# Edits to a minibinder against a YqgE/AlgH family protein

The target is a YqgE/AlgH family protein from a Saprospiraceae bacterium.

Target sequence: MKIVAGKLLVSEPFMLDPNFKRSVILICDHHEEDGTIGFVLNKTINMKINDLLATFPTFDANVYYGGPVQTDTIHYIHTLGDLLPNSVEIMEGVWFGGDFDELKNLANLELLEAKDIRFFVGYTGWSAGQLHNEIITKSWFLAEGDFNYVFNHKYLKTMWTDVLQHEGGTKSVIGQIPRLVSLS

Starting binder sequence: MRRKNYDSVFDIIFDPDSPSRVRLTREEYQRVFSELRSLGYPVFDYNSPDFDEEDADEYYKRPKRRRR

The two are predicted to dock like this:
């Protein structure tokens, strides 16, 4: 399995870094010379988009923690690539970015629904060759992407286990390892 | 067509003039930073006078544009 946009990274079960323990990362882009960019999918913050951006139209959507890089910047992924110019398709039906002024216009016109979009503060990334080495040393497992992991909020609490179990084999056995905090 | 689709996420992330870029004000960011720290995330404070982007890049091992 190769590092490509749309795949998932799943952290090893004993990773201690609070940014990444029991995390699932959507790979948004990969380039041999520049590295890899992704978003942590399954970590929340206790804030809504209107809490951060008072000038954004009234819109009831959570903001998520995408990773520790540039946490002063909001990014978004969405299903509206046909409507948002300057978007990049990450995987079938999942788009990154797009004109923010047009996004606000869609929200004002009530053409944007919470199910169509996810907002992140920050992102995560790896320099050239770094992610490959971390996969070889089993800090991360690659997994197939799925539209539902990206947009269906019912998976947020169980995503790490669900992705590993869906992959099967050794990864499915790893997915049975309980969260250490939950064991106490 | 008046609009351009980018070819990659890297092109958007590293374009400071990208129409997709949504940078928080200092006040907005301070609320985010406070929330992230209260949740236990070990993040650097972008508003700190001691902030060093190269230290943050090395700690997070993030991708960089090449410098000349």
């Amino acid at each position: 399995m190769k590092i490509v946009a749309g795949k998932l990274l799943v952290s090893e079960p004993f990773m201690l870094d609070p940014n990444f323990k029991r995390s699932v990362i959507l790979i948004c882009d990969h380039h041999e010379e520049d590295g890899t960019i992704g978003f942590v999918l399954n970590k929340t913050i206790n804030m809504k988009i209107n809490d951060l951006l008072a000038t954004f139209p009234t819109f009831d959507a959570n903001v998520y923690y995408g990773g520790p890089v540039q946490t002063d910047t909001i990014h978004y992924i969405h299903t509206l690539g046909d409507l948002l110019p300057n978007s990049v398709e990450i995987m079938e039906g999942v788009w990154f970015g797009g004109d923010f002024d047009e996004l606000k216009n869609l929200a004002n016109l009530e053409l944007l629904e919470a199910k169509d979009i996810r907002f992140f503060v920050g992102y995560t990334g790896w320099s050239a060759g770094q992610l490959h080495n971390e996969i070889i040393t089993k800090s991360w497992f690659l997994a197939e992407g799925d539209f539902n992991y990206v947009f269906n909020h019912k998976y947020l609490k169980t995503m790490w286990t669900d992705v590993l179990q869906h992959e099967g084999g050794t990864k499915s056995v790893i997915g049975q390892i309980p969260r250490l905090v939950s064991l106490s | 067509m008046r609009r351009k689709n980018y070819d990659s996420v890297f092109d958007i992330i590293f374009d400071p003039d990208s129409p997709s870029r949504v940078r928080l004000t200092r006040e907005e960011y301070q609320r985010v930073f406070s929330e992230l720290r209260s949740l236990g995330y070990p993040v650097f404070d972008y508003n700190s006078p001691d902030f060093d982007e190269e230290d943050a890049d090395e700690y997070y091992k993030r991708p960089k544009r090449r410098r000349r």

All structures and effects on binding are computational predictions rather than measurements.

(1) The first variant applies E35V, G40I and V43Q to the starting binder, the initial baseline. Binder E35 contacts target N46 and M47, G40 grazes target P18, and V43 rests on target Y65 and P68. The edits have a neutral predicted influence on binding and are dropped. I40 reaches target P18 and Y65, but Q43 makes no lasting contact and V35 loses the hydrogen bond to target N46, so gains may offset losses.

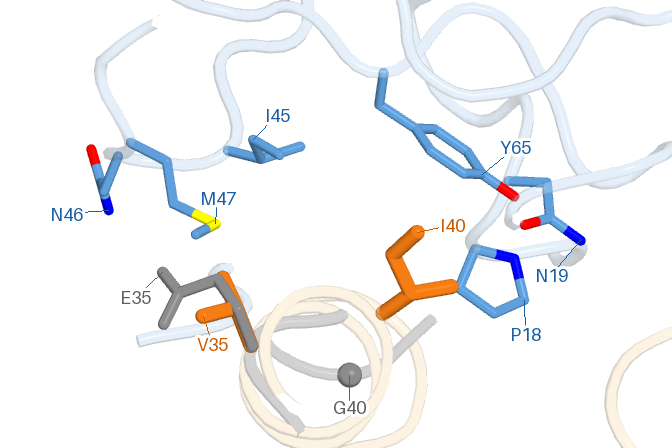
Binder edits E35V and G40I (old side chains gray, new orange) with target P18, I45, N46, M47 and Y65 (blue). In every panel, a dashed line is a polar contact in that particular model; the text goes by what most predictions agree on, which may be fewer bonds.

(2) N5R, Y41F and Y60F replace an asparagine grazing target N86 and two tyrosines: Y41 on target P18, N19, K43 and Y65, and Y60 on target P68 and V69. Against the baseline, predicted binding is equivalent, and nothing is kept. F41 preserves its contacts and F60 retains target P68, suggesting that neither hydroxyl is essential.

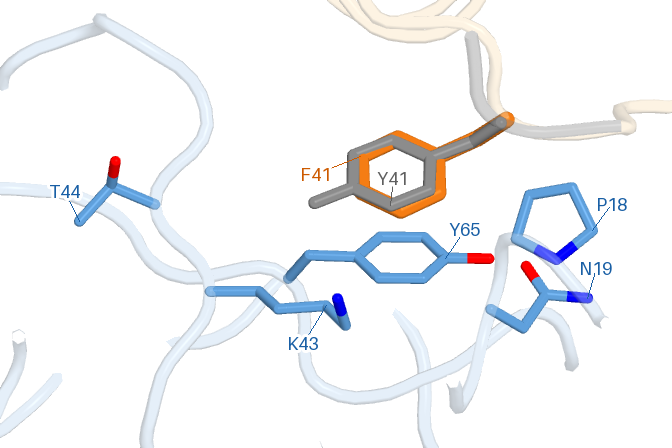
Y41F with target P18, N19, K43 and Y65.

(3) N5R now accompanies S20A and K61Y. S20 touches target G97 and hydrogen-bonds to the target G98 backbone, while K61 touches target Q130. Modelled binding is about as strong as in the baseline, which stays. A20 loses its hydrogen bond, and Y61 gains a backbone bond to target W126, possibly compensating.

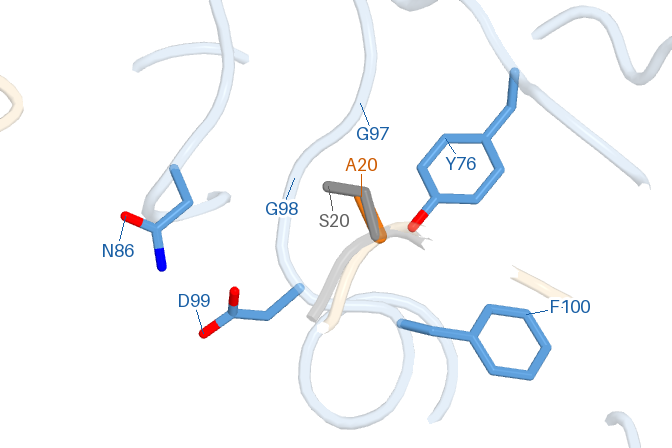
S20A with target Y76, G97, G98 and D99.

(4) N5S is combined with F10Y and Y46Q. F10 lies across target D29, H31 and D34 through I37. Y46 contacts target D72 and bonds to the target Q70 backbone. These edits leave predicted binding essentially unmoved and are discarded. Y10 covers less surface, while Q46 hydrogen-bonds to target T71 and D72, so a polar side chain may be able to replace that ring.

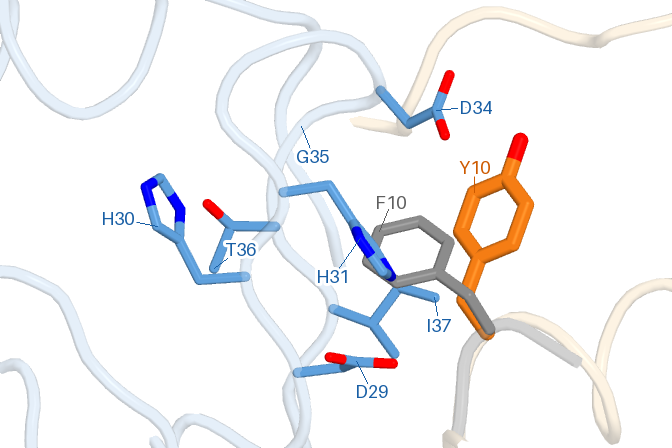
F10Y with target D29, H31, D34 and I37.

(5) P42D, F44A and K61G alter loop residues. P42 rests on target P18 and N19, F44 has no stable partner, and K61 touches target Q130. The predicted interface is better, and this variant becomes the baseline. Backbone hydrogen bonds now link binder D42, G61 and R66 to target N19, W126 and D34, respectively. Removing proline and adding glycine may help the loops fit, although no edit is isolated.

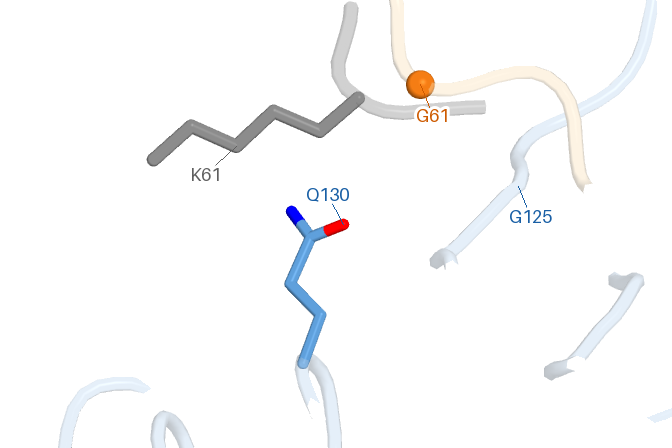
K61G with target G125 and Q130.

(6) The edits are I13V, S20G and Y46W. I13, in the first helix, sits against target I37, F96 and Y123, while S20 and Y46 bond to the backbones of target G98 and Q70. The combination is predicted to disfavor binding and is dropped. V13 keeps its partners and W46 reaches target P68 and V69, but G20 only grazes the surface, and binder S8 and R66 lose hydrogen bonds. Those losses may outweigh the larger ring's contacts.

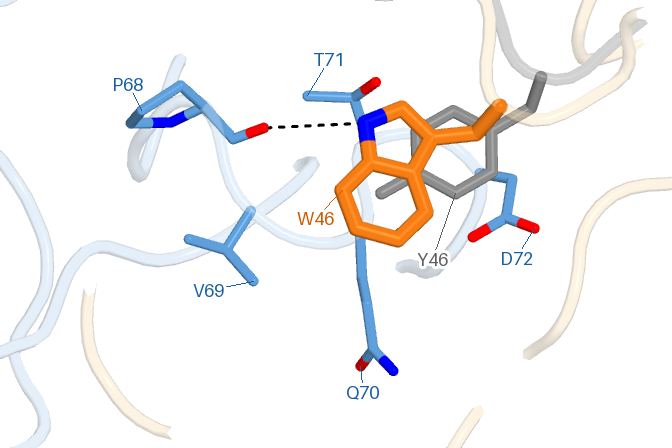
Y46W with target P68, V69, Q70 and D72.

(7) N5L, R31K and D42N replace residues that respectively graze target N86, bond to the target D51 backbone and form a backbone bond with target N19. Relative to the baseline, computed binding is equivalent, so the edits are set aside. Both bonds survive, L5 engages target N86 and K31 adds target M47. The charge at binder position 42 appears dispensable.

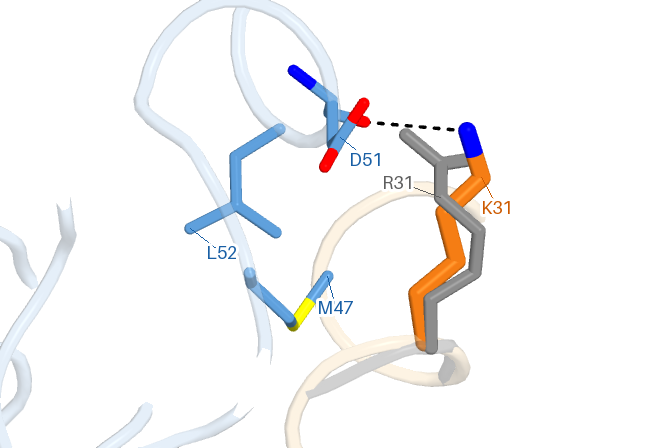
R31K with target M47, D51 and L52.

(8) K4R, P19K and V22A change loop residues whose backbones bond to target N86, F100 and I74, respectively. P19 also touches target N86 and D99, and V22 nestles among target L53, I74 and F100. Expected binding is about as strong as before, and the baseline stands. Some packing disappears, but these backbone bonds persist, which may explain the tolerance.

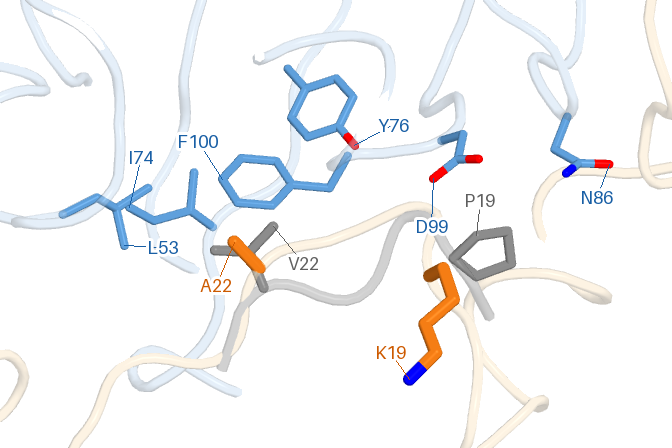
V22A and P19K with target L53, I74, N86, D99 and F100.

(9) R2H, P19A and Y46R come next. R2 grazes target N86, P19 contacts target N86, D99 and F100, and Y46 lies on target Q70 and D72. Predicted binding hardly shifts, and none is retained. A19 keeps its backbone bond, while R46 forms a salt bridge with target D72 that may substitute for the tyrosine's hydrogen bond.

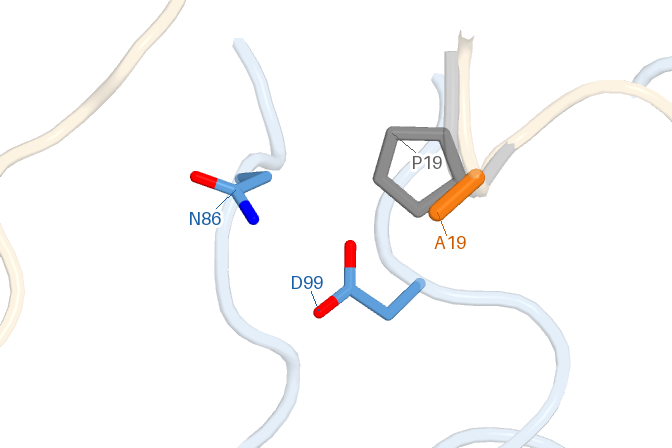
P19A with target N86 and D99.

(10) This variant carries Y29H, D42R and G61K. Y29, in the second helix, touches target T71 and D72, while the D42 and G61 backbones bond to target N19 and W126. The predicted interface is worse than that of the baseline, which stays. K61 gains a salt bridge to target E134, but its backbone bond moves to target G125, and binder R62 loses its bond to target Y123. H29 loses target T71, and R42 adds target P18. A shifted binder tail may contribute to the decline.

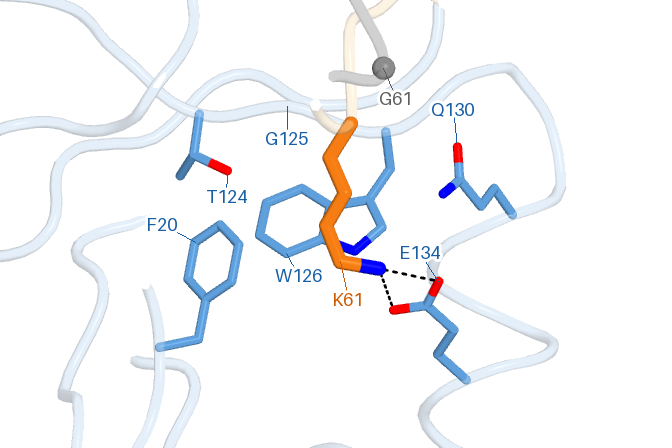
G61K with target F20, G125, W126 and E134.

(11) Y29H recurs with S8F and R21V. S8 hydrogen-bonds to target D29, and R21 has no persistent contact. Together the edits are predicted to favor binding, giving a new baseline. F8 rests on target H31, V21 meets target T73 and H75, and binder S20 gains a backbone bond to target Y76. H29 makes only faint contact, so the added nonpolar packing is a plausible explanation, though the contributions are not separated.

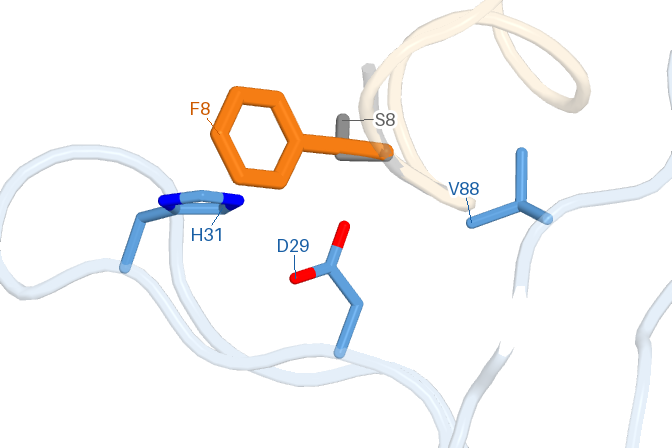
S8F with target D29, H31 and V88.

(12) The edits are H29Y, D42E and E53K. H29 grazes target T71 and D72, D42 bonds to target N19, and E53, in the third helix, skims target Q70. Against the baseline, predicted binding is far weaker, and the variant is dropped. Y29 bonds to target T71 and E42 touches target P18, but binder S20 and V21 lose their contacts with target Y76, T73 and H75. That loop's disturbance may matter, but the contacts do not clearly explain so large a fall.

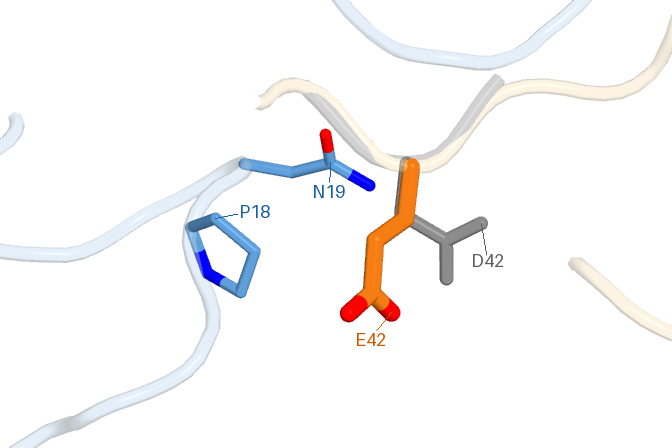
D42E with target P18 and N19.

(13) K4I, Y60W and K64V replace lysines grazing target N86 and D34, and the tyrosine on target P68 and V69. Modelled binding is weaker than in the baseline, which is retained. W60 keeps the same partners, I4 remains peripheral and V64 gains a backbone bond to target D34. Binder R23 and R62 lose contact with target T73 and Q70. The bulkier ring might displace R62, but the cause is unresolved.

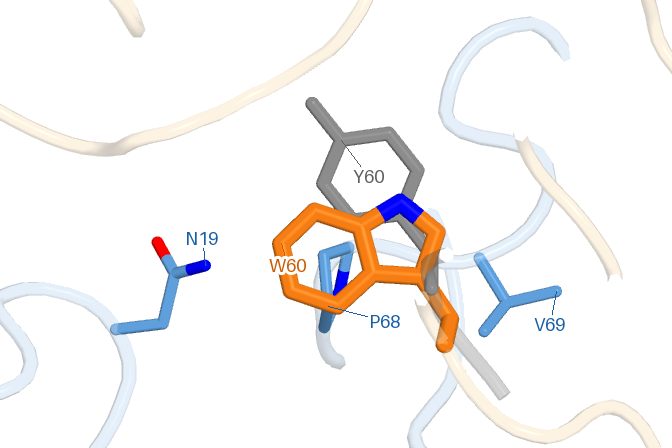
Y60W with target N19, P68 and V69.

(14) E35L joins Y41F and Y60F. E35 bonds to target N46 and touches target M47, Y41 rests on target K43 and Y65, and Y60 on target P68 and V69. The edits push predicted binding neither up nor down and are not kept. Both phenylalanines preserve the ring contacts. L35 lies on target I45 and M47, apparently trading hydrogen bonds for nonpolar contact.

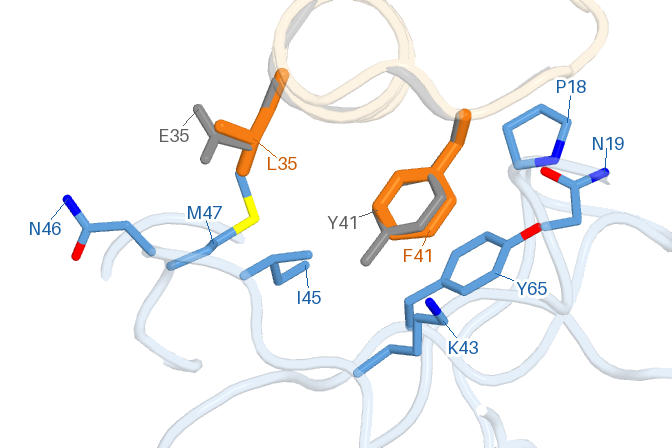
Y41F and E35L with target K43, I45, N46, M47 and Y65.

(15) This variant carries L36V, Y46F and R67K. Helical L36 contacts target Y65 and T71, Y46 bonds to the target Q70 backbone, and R67 grazes target D34. The predicted interface is far worse, and the baseline stays. V36 no longer reaches target T71, and neither F46 nor K67 holds a stable contact. Valine is shorter and less suited to a helix, and phenylalanine lacks the bonding hydroxyl, so either edit could contribute.

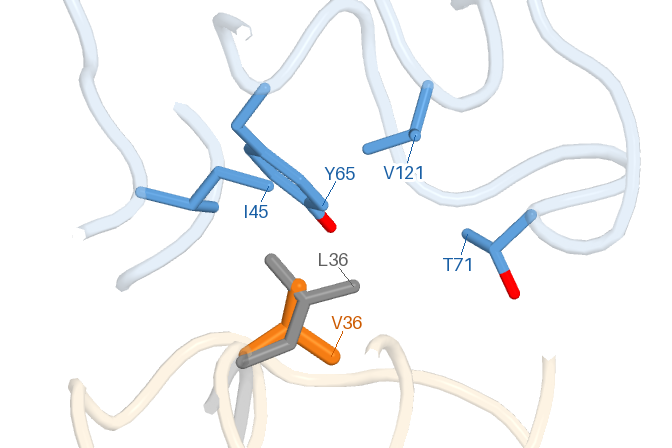
L36V with target I45, Y65, T71 and V121.

(16) The edits are F8E, S20E and R62S. F8 touches target H31, S20 engages target Y76, G97 and G98, and R62 contacts target V69, Q70 and Y123. They are predicted to disfavor binding strongly and are discarded. E8 and S62 only skim the target, and E20 loses the serine's hydrogen bonds. Beyond these losses, the glutamates may be repelled by nearby target D29 and D99.

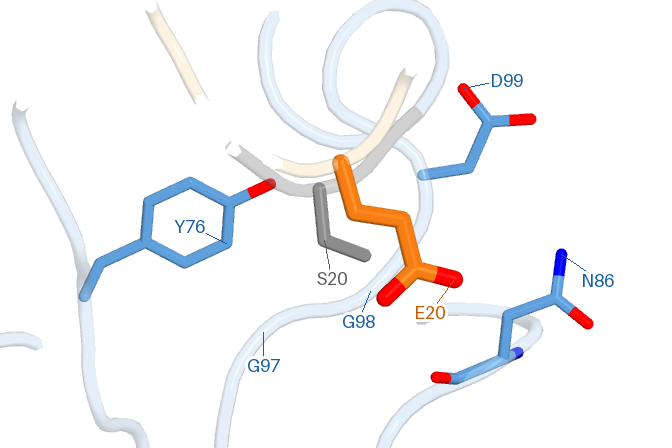
S20E with target Y76, G97, G98 and D99.

The best design is variant 11, which carries S8F, R21V, Y29H, P42D, F44A and K61G. Its interface is confidently modelled, and its predicted binding is far better than that of the start.

Final binder sequence: MRRKNYDFVFDIIFDPDSPSVVRLTREEHQRVFSELRSLGYDVADYNSPDFDEEDADEYYGRPKRRRR

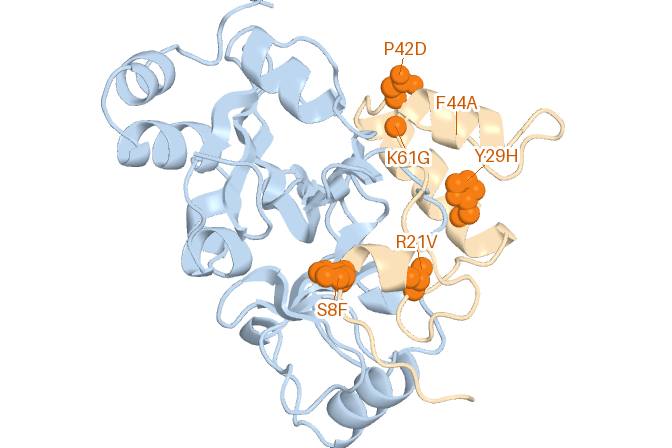
The final complex, with the target pale blue, the binder pale orange and side chains differing from the start as orange spheres.

The predictions favor a binder that combines nonpolar patches with backbone hydrogen bonds. Aromatic residues at binder positions 8 and 10 cover target H31, while aliphatic V9, I12 and I13 meet target F96 and its surroundings. The following loop pairs its backbone with target F100, Y76, I74 and D72. It appears to suit serine or alanine at position 20 and valine at 21, and it tolerates changes at 19 and 22.

In the second helix, the favored design places aliphatic V32, L36 and L39 against a surface that includes target I45, M47, L52 and Y65. Binder positions 41 and 60 accept tyrosine or phenylalanine, and position 46 accepts tyrosine, glutamine or arginine, each making polar contacts within target Q70 to D72. The best-predicted variants also have aspartate or asparagine at 42, glycine at 61 and arginine at 62.

The predictions argue for caution with glutamate at binder positions 8 and 20, glycine at 20, valine at 36, long charged residues at 42, phenylalanine or tryptophan at 46, tryptophan at 60 and serine at 62. Each occurs in a variant with weaker predicted binding, but always alongside other edits, so its individual cost remains an inference.